# Substitutions in a minibinder against a calcineurin-like phosphoesterase

Our target was a bacterial calcineurin-like phosphoesterase domain-containing protein.

Target sequence: MRTFFIADTHFGDADIIRYENRPFADTDDMEEKLIAGWNETVGEDDNVFVLGDFSAYKSVGRNTELACRLNGHKSLILGNHDIVTEDFWYRCGFEFVSRYPIIYEGFWILSHEPVYVCRNMPYANIFGHVHGSQLYKDYSEQSYCVSVERTDYRPVPFDEIVEKVTNNRK

Starting minibinder: GTLRLRVFRLDENHLLAEVENDDGDTYLEAMPKSEVKDFIKKVRKAAKKAGLSLEVYILKLKDDKGESIPGELKEIQ

Computed backbone of the complex, before any changes:
């Protein structure tokens, strides 16, 4: 059983392909390739935290269909911009949903948007939202961005995040 | 317009602050408890200067099991 992090999949969102210059022909191509990358990385008994901007689909039915194709136990941290309620996502098959940041393992602040964490704070941040933007890169040595544009469009294992953030702190 | 400040307890000595406007622009910062009063004063001043209403919420941060961090935020005022 392993834990993985991903953000900003934007399933069904044609605009994100154009805005972020994603290497997909259309939303169907993107969906199939994102699912393949996820399932190559994540097993059925693993845990995945999605740190916001999961899907542009508006119905419980379509999101349930999608979630059923994705391996693992899924948790979702919503961004403040999401207009849907937590209940919507529970009905789609997410096992944990939060509108607000949460704490993971007593140390990791999980959020959609980045958290400024100064060097001496006993916390680190895993976040999404910023996609591939070069304008947002290193507010803190104690942070890790999991927007798919930065992670080869795949979930990131927690062990890799821990190793990277620990090396940044030196 | 409205500026929303949410303060979450991280532990006995640390807080997470979230500032959000009506357009959804959001700023998040983790800070020592000793800095939070000055931070709130800065946000209140910024809201007044911008002609915005300020709403302040005191919330408990949850873990991945949905359990709140022990303790209580008493004095954010």
């Amino acid at each position: 059983m392993r834990t993985f992090f991903i953000a900003d999949t934007h399933f069904g969102d044609a605009d994100i392909i154009r805005y972020e210059n994603r290497p997909f022909a259309d939303t169907d191509d993107m969906e199939e390739k994102l699912i393949a990358g996820w399932n190559e990385t994540v097993g059925e008994d693993d845990n995945v935290f999605v740190l916001g901007d999961f899907s542009a689909y508006k119905s419980v039915g379509r999101n349930t269909e999608l979630a059923c194709r994705l391996n693992g136990h899924k948790s979702l941290i919503l961004g403040n911009h999401d207009i849907v309620t937590e209940d919507f996502w529970y009905r789609c098959g997410f096992e944990f949903v939060s509108r607000y940041p949460i704490i993971y393992e007593g140390f990791w602040i999980l959020s959609h948007e980045p958290v400024y964490v100064c060097r001496n704070m006993p916390y680190a941040n895993i976040f999404g939202h910023v996609h591939g933007s070069q304008l947002y890169k290193d507010y803190s040595e104690q942070s890790y961005c999991v927007s798919v544009e930065r992670t080869d469009y795949r979930p990131v294992p927690f062990d890799e995040i821990v190793e990277k953030v620990t090396n940044n702190r030196k | 317009g409205t500026l929303r400040l949410r303060v979450f307890r991280l532990d006995e000595n640390h807080l997470l602050a979230e500032v959000e406007n009506d357009d959804g622009d959001t700023y998040l910062e983790a800070m020592p408890k000793s800095e939070v009063k000055d931070f709130i004063k800065k946000v209140r001043k910024a809201a007044k200067k911008a002609g915005l209403s300020l709403e302040v919420y005191i919330l408990k941060l949850k873990d991945d099991k949905g359990e709140s961090i022990p303790g209580e935020l008493k004095e954010i005022q």

Every structure and binding outcome here was computed, and none was measured.

## Tyrosine in place of Leu10, asparagine in place of Thr26, threonine in place of Asp64, valine in place of Ile69

With these substitutions engineered into the binder, the target was predicted to find it a far looser partner. In the binder's loop, Asp64 had paired backbone to backbone with target Ile103 and rested against Tyr104; threonine did neither. On the binder's first strand, Tyr10 reached target Ile103 but gave up Ile109. Either loss may have mattered, and the starting design remained the parent sequence.

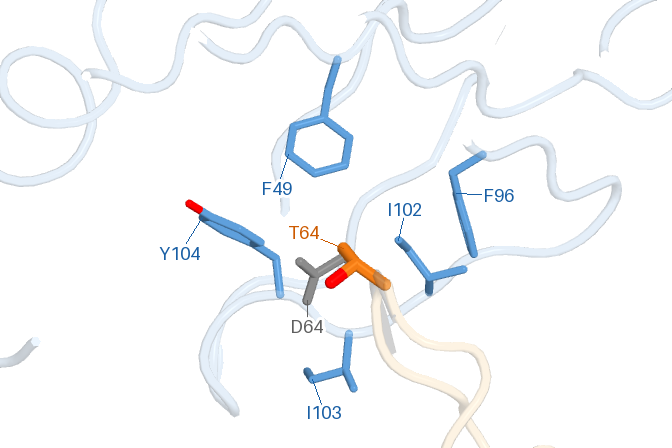
Threonine (orange) in place of Asp64 (gray), with target residues including Phe49, Ile103 and Tyr104 in blue. Each close-up shows one of several predicted models, with close polar atoms joined by dashes; the text follows the consensus of the predictions, so the two can differ.

## Valine in place of Leu28, isoleucine in place of Ala30, phenylalanine in place of Leu61

For this mutant, predicted binding was far lower, and no reliable complex emerged. In the parent sequence, Leu28 and Ala30 on the third strand both hydrogen-bonded to the backbone of target Tyr116. Beta-branched side chains might have crowded that pairing, though we could not separate their effect from the loop substitution.

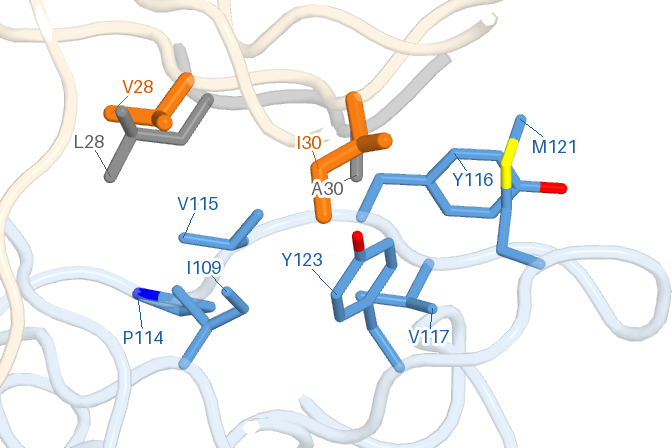
Isoleucine in place of Ala30 and valine in place of Leu28, near target Val115 and Tyr116.

## Tyrosine in place of Glu18, tyrosine in place of Gly24, leucine in place of Met31

Relative to the parent sequence, these substitutions seemed to leave predicted complex formation about the same. Binder position 18 traded a hydrogen bond with target Asn80 for packing against Pro101, while position 24 moved its backbone bond from target His81 to Asn80. Position 31 stayed peripheral. Gains and losses may have cancelled, and nothing was carried forward.

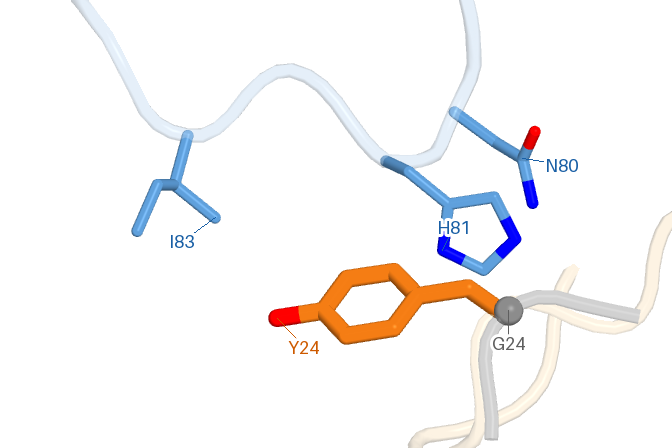
Tyrosine in place of Gly24, beside target Asn80, His81 and Ile83.

## Histidine in place of Arg6, methionine in place of Lys62, leucine in place of Asp63, methionine in place of Gly66

The target was expected to find this mutant a much looser partner. Binder Arg6 had leaned on target Tyr100, and the loop's Lys62 and Asp63 had engaged target Ile103. The mutant could not be placed with confidence, so the cause stayed open.

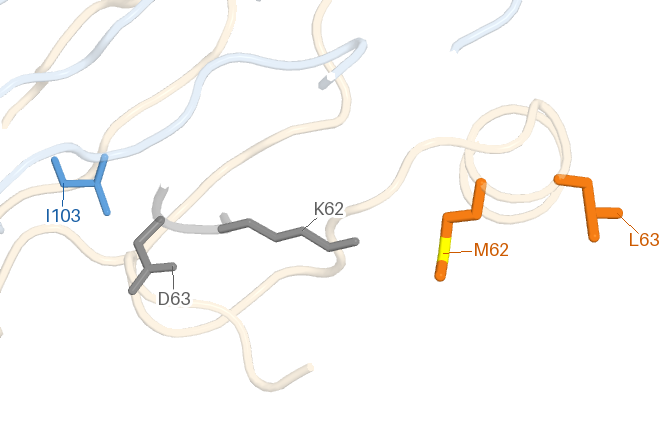
Leucine in place of Asp63 and methionine in place of Lys62, overlaid on the parent pose beside target Ile103.

## Asparagine in place of Glu20, proline in place of Ala30, tyrosine in place of Asp63

For these substitutions, computed binding was far lower, with no dependable pose. Proline lacks a backbone amide hydrogen and fits poorly in strands, so it plausibly disrupted the pairing between binder position 30 and target Tyr116.

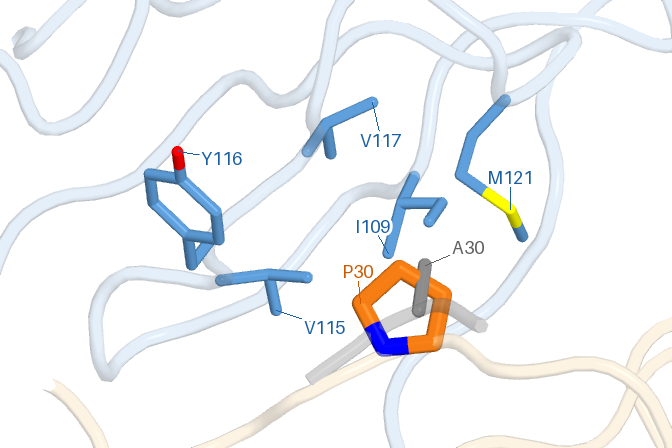
Proline in place of Ala30, near target Val115, Tyr116 and Met121.

## Valine in place of Leu10, phenylalanine in place of Leu16, isoleucine in place of Leu28, asparagine in place of Asp63

Compared with the parent sequence, this set was predicted to strongly disfavor complex formation. The three binder leucines had covered a largely nonpolar target surface including Pro101, Ile109, Val115 and Tyr123. Their replacements were also hydrophobic, which hinted that shape mattered, although there was no trustworthy complex to inspect.

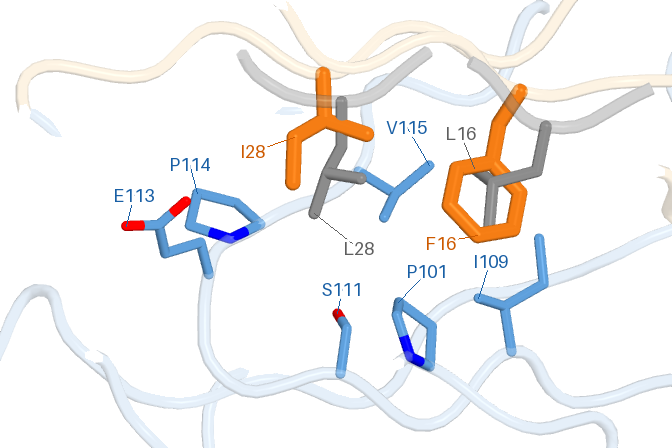
Isoleucine in place of Leu28 and phenylalanine in place of Leu16, near target Pro101 and Val115.

## Aspartate in place of Glu18, leucine in place of Gly24, glutamine in place of Asp25, alanine in place of Asp64

Built this way, the binder was modelled as a far looser partner, with no settled placement. Its Glu18 and Gly24 had hydrogen-bonded to target Asn80 and His81. Both had been replaced earlier without evident cost, so one suspect was Ala64, perhaps too small to pack against target Phe49 and Tyr104.

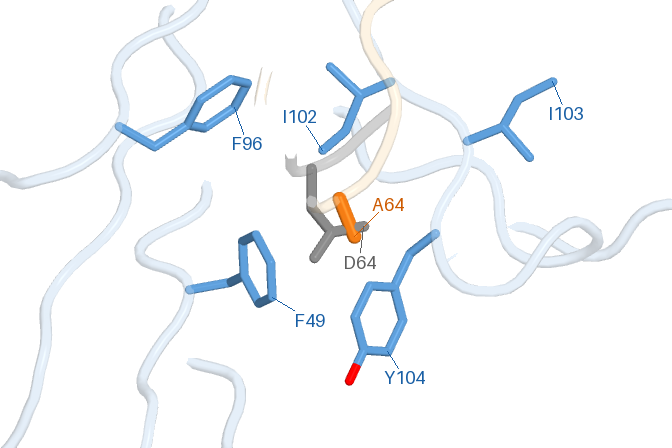
Alanine in place of Asp64, near target Phe49, Ile103 and Tyr104.

## Valine in place of Thr26, glutamine in place of Leu61, glutamate in place of Asp64

For this trio, predicted binding was much lower. Binder Leu61 had packed against target Pro101 and Ile102, whereas polar glutamine offered only a hydrogen bond to the Pro101 backbone. Binder Glu64 lost the pairing with target Ile103 and sat near the like-charged Glu105. The loop may have lost a hydrophobic anchor and settled badly.

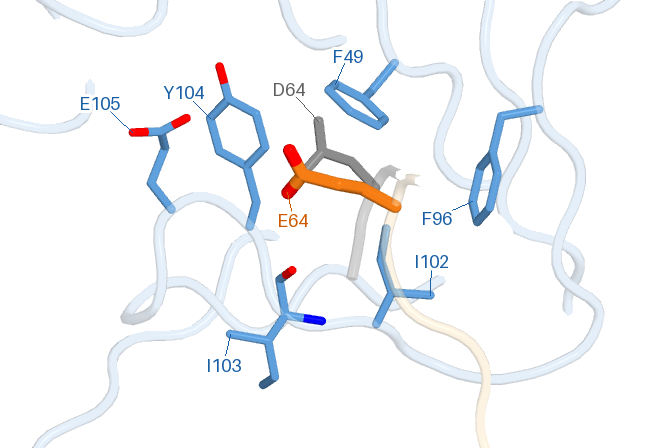
Glutamate in place of Asp64, near target Ile103, Tyr104 and Glu105.

## Methionine in place of Arg6, glutamate in place of Lys62, leucine in place of Asp64

Relative to the parent sequence, these substitutions seemed to disfavor the modelled complex. The pose shifted, and binder Leu64 found target Phe49, Phe96 and Ile102 while keeping its backbone pairing. But binder Met6 only grazed target Tyr100, and Leu61 left target Ile102. The new hydrophobic contacts apparently did not compensate.

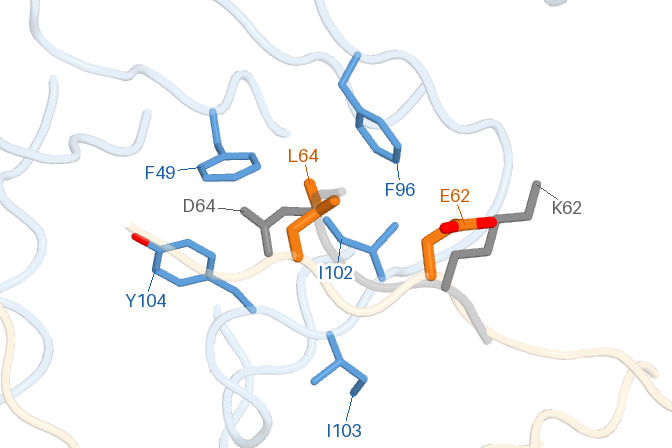
Leucine in place of Asp64 and glutamate in place of Lys62, near target Phe49, Phe96 and Ile102.

## Asparagine in place of His14, glutamine in place of Glu29, alanine in place of Lys62

The target was predicted to find this mutant a looser partner. On the binder's second strand, His14 had spanned target Met121, Pro122 and Tyr123, and the smaller asparagine missed Pro122. Binder Pro32 also lost target Met121, although Ala30 picked it up. The other substituted positions kept their contacts, making the missing ring a plausible cause.

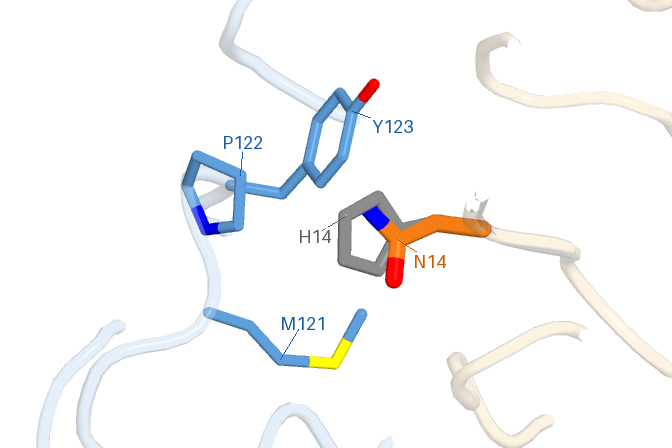
Asparagine in place of His14, beside target Met121, Pro122 and Tyr123.

## Methionine in place of Glu18, methionine in place of Leu61, glutamate in place of Asp64

For this combination, predicted binding was higher, and it became the parent sequence. Binder Met18 lay against target Tyr100 instead of bonding to Asn80, and binder Arg6 gained a hydrogen bond to that tyrosine. Met61 kept target Pro101 and Ile102 and added Ile103.

This time binder Glu64 preserved aspartate's contacts and also hydrogen-bonded to the backbone of target Glu105. We had seen the same glutamate sit poorly alongside Gln61, so its value may have depended on a hydrophobic neighbor holding the loop.

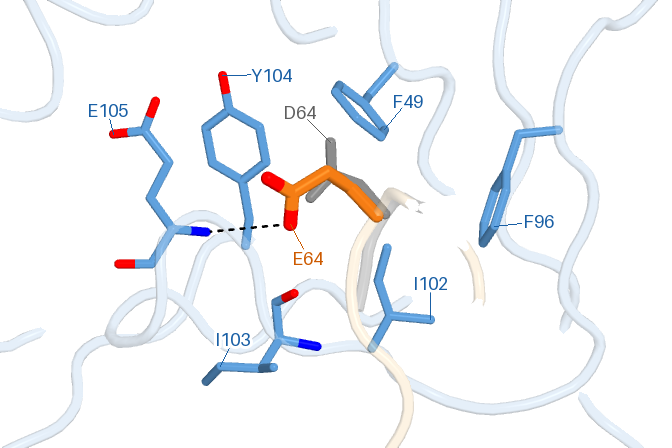
Glutamate in place of Asp64, with target Phe49, Ile103, Tyr104 and Glu105.

## Phenylalanine in place of Leu28, glutamine in place of Glu29, isoleucine in place of Ala30, glutamine in place of Glu64

Against the new parent sequence, this set was predicted to disfavor complex formation. Binder Ile30 gained nonpolar contacts, and Gln64 added a hydrogen bond to target Glu105. However, binder positions 28 and 30 both lost their backbone bonds to target Tyr116, suggesting that bulkier side chains had pried the strand away.

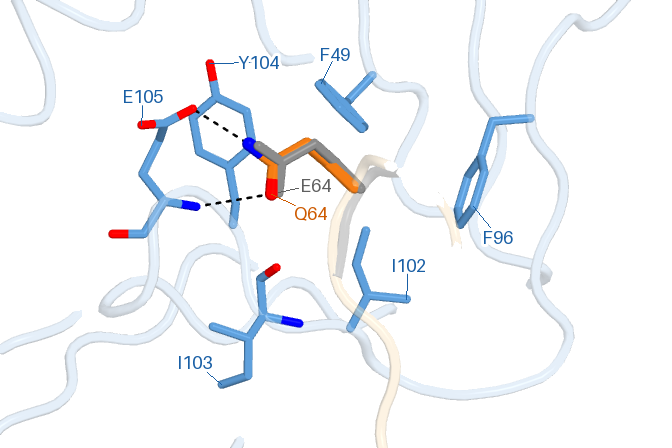
Glutamine in place of Glu64, near target Phe49, Tyr104 and Glu105.

## Methionine in place of Leu10, valine in place of Thr26, arginine in place of Ile40, aspartate in place of Glu72

With these substitutions, the target was predicted to find the binder a tighter partner, and all four were carried forward. Flexible Met10 kept packing against target Ile109 and Tyr123 and reached Ile103, though its backbone bond to Tyr123 disappeared. Val26 met target Glu113 as threonine had, while binder positions 40 and 72 made no lasting contact. Broader hydrophobic coverage was a reasonable explanation, but no mutant isolated it.

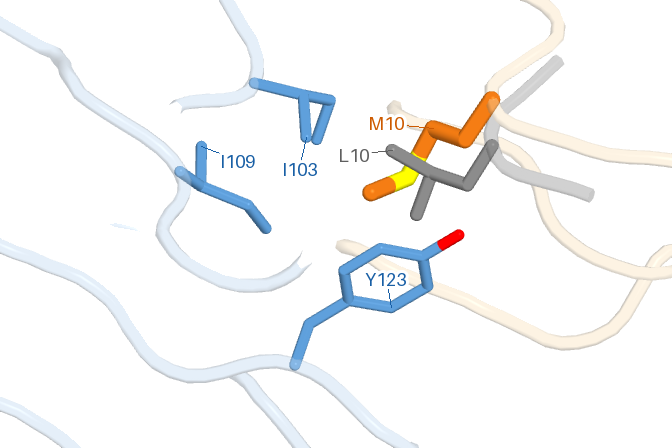
Methionine in place of Leu10, among target Ile103, Ile109 and Tyr123.

## Tyrosine in place of Phe8, serine in place of Asp11, alanine in place of Glu20, proline in place of Glu64

For this mutant, computed binding was far lower than for the updated parent sequence. Binder Tyr8 and Ser11 kept their predecessors' contacts, but both Pro64 and Lys62 lost backbone pairing with target Ile103. Proline probably distorted the loop, and a new salt bridge from binder Lys62 to target Glu86 did not rescue it.

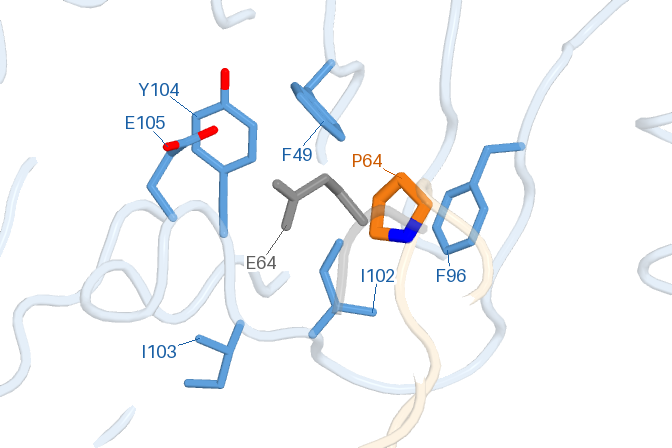
Proline in place of Glu64, near target Phe49, Phe96 and Ile103.

## Methionine in place of Glu29, isoleucine in place of Asp63, tryptophan in place of Gly66

Relative to the parent sequence, these substitutions seemed to strongly disfavor the predicted complex. Binder Gly66 had only brushed target Phe96; in a shifted pose, tryptophan lay against target Tyr116 and Cys118. Binder Met61 lost target Pro101 and Ile102, and Met10 lost target Ile103. The large ring may have found its new site at the expense of established packing.

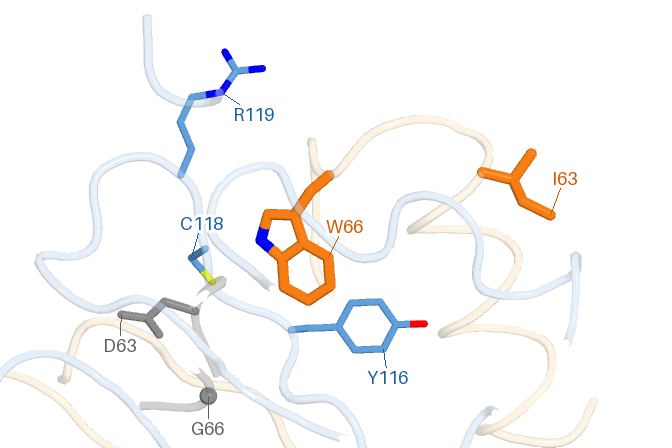
Tryptophan in place of Gly66 and isoleucine in place of Asp63, with the old binder overlaid on the new pose near target Tyr116, Cys118 and Arg119.

## Alanine in place of Arg6, glutamine in place of Ala30, phenylalanine in place of Glu64

The target was expected to find this binder a far looser partner, and no convincing arrangement emerged. Alanine could not reproduce the reach of binder Arg6 toward target Tyr100, and the larger residues at 30 and 64 may have crowded both backbone pairings.

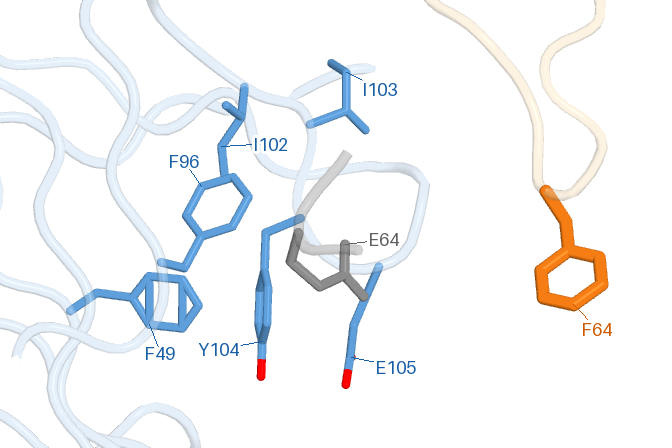
Phenylalanine in place of Glu64, overlaid on the parent pose near target Phe49 and Tyr104.

## Lysine in place of Phe8, lysine in place of Leu16, glutamate in place of Ala30

For these substitutions, predicted binding was much lower, and the pose was uncertain. Binder Phe8 had rested on target Tyr100, and Leu16 on target Pro101 and Val115. Burying charges against such surfaces would probably have stripped away their water with little in return.

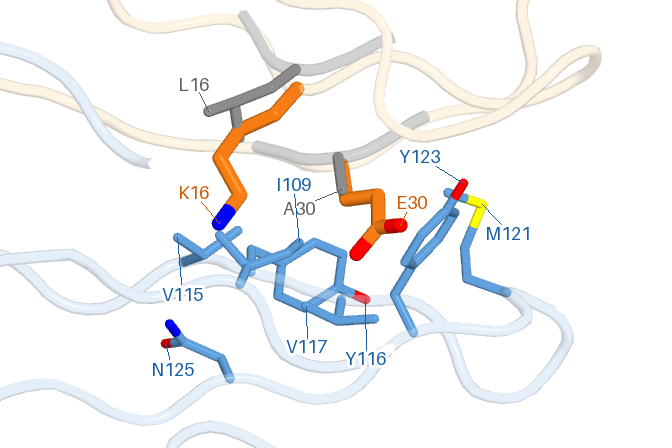
Glutamate in place of Ala30 and lysine in place of Leu16, overlaid on the parent pose near target Ile109, Val115 and Tyr116.

## Valine in place of Leu16, isoleucine in place of Glu29, lysine in place of Glu64

Compared with the parent sequence, this mutant was predicted to strongly disfavor complex formation. The shorter Val16 no longer reached target Pro101 or Val115, and Ile29 only skimmed target Tyr116. Lys64 touched target Phe49 and Phe96 but lost the hydrogen bonds to Ile103 and Glu105. Both the binder's sheet and its loop seemed to have loosened.

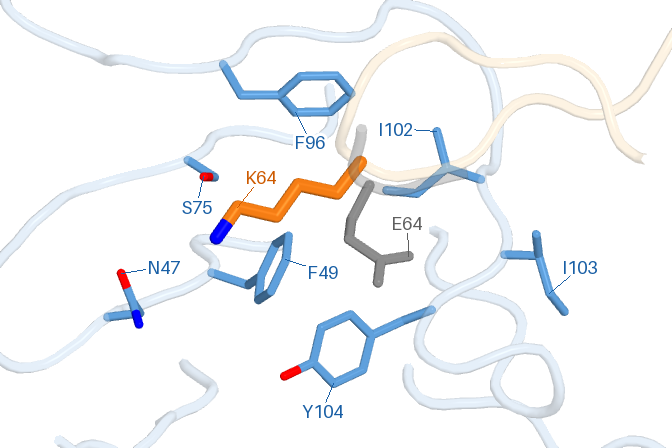
Lysine in place of Glu64, near target Phe49, Phe96 and Ile103.

## The resulting design and what the predictions favored

The best design overall was the mutant that introduced Met10, Val26, Arg40 and Asp72 on top of Met18, Met61 and Glu64. It had a confidently modelled interface and was predicted to bind better than the start.

Final sequence: GTLRLRVFRMDENHLLAMVENDDGDVYLEAMPKSEVKDFRKKVRKAAKKAGLSLEVYILKMKDEKGESIPGDLKEIQ

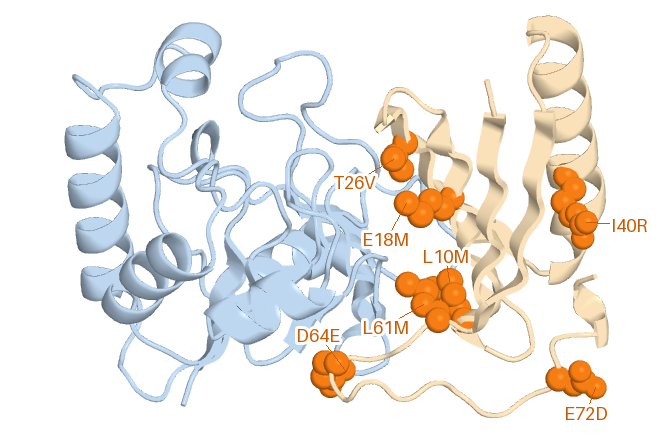
The final complex, with the target pale blue, the binder pale orange and side chains that differ from the start as orange spheres.

So what did this target want? Because substitutions came in groups, each preference was an inference. Above all, the predictions favored two backbone pairings: binder positions 28 and 30 with target Tyr116, and binder positions 62 and 64 with target Ile103. Leucine at 28 and a small alanine at 30 suited the first. Aspartate or glutamate at 64 suited the second, provided position 61 held leucine or methionine.

Around those pairings, the predictions favored well-fitted nonpolar side chains: binder Met10, Leu16 and Met61 across target Pro101, Ile102, Ile103, Ile109 and Val115. They also favored binder Arg6, Phe8 and Met18 around target Tyr100, and the ring of binder His14 against target Met121, Pro122 and Tyr123.

They disfavored mutants with proline in either paired segment, bulk at binder positions 30 or 66, a shortened side chain at 16, or charged or polar residues at 8, 16 and 61. Extra side-chain contacts did not make up for losing either backbone pairing.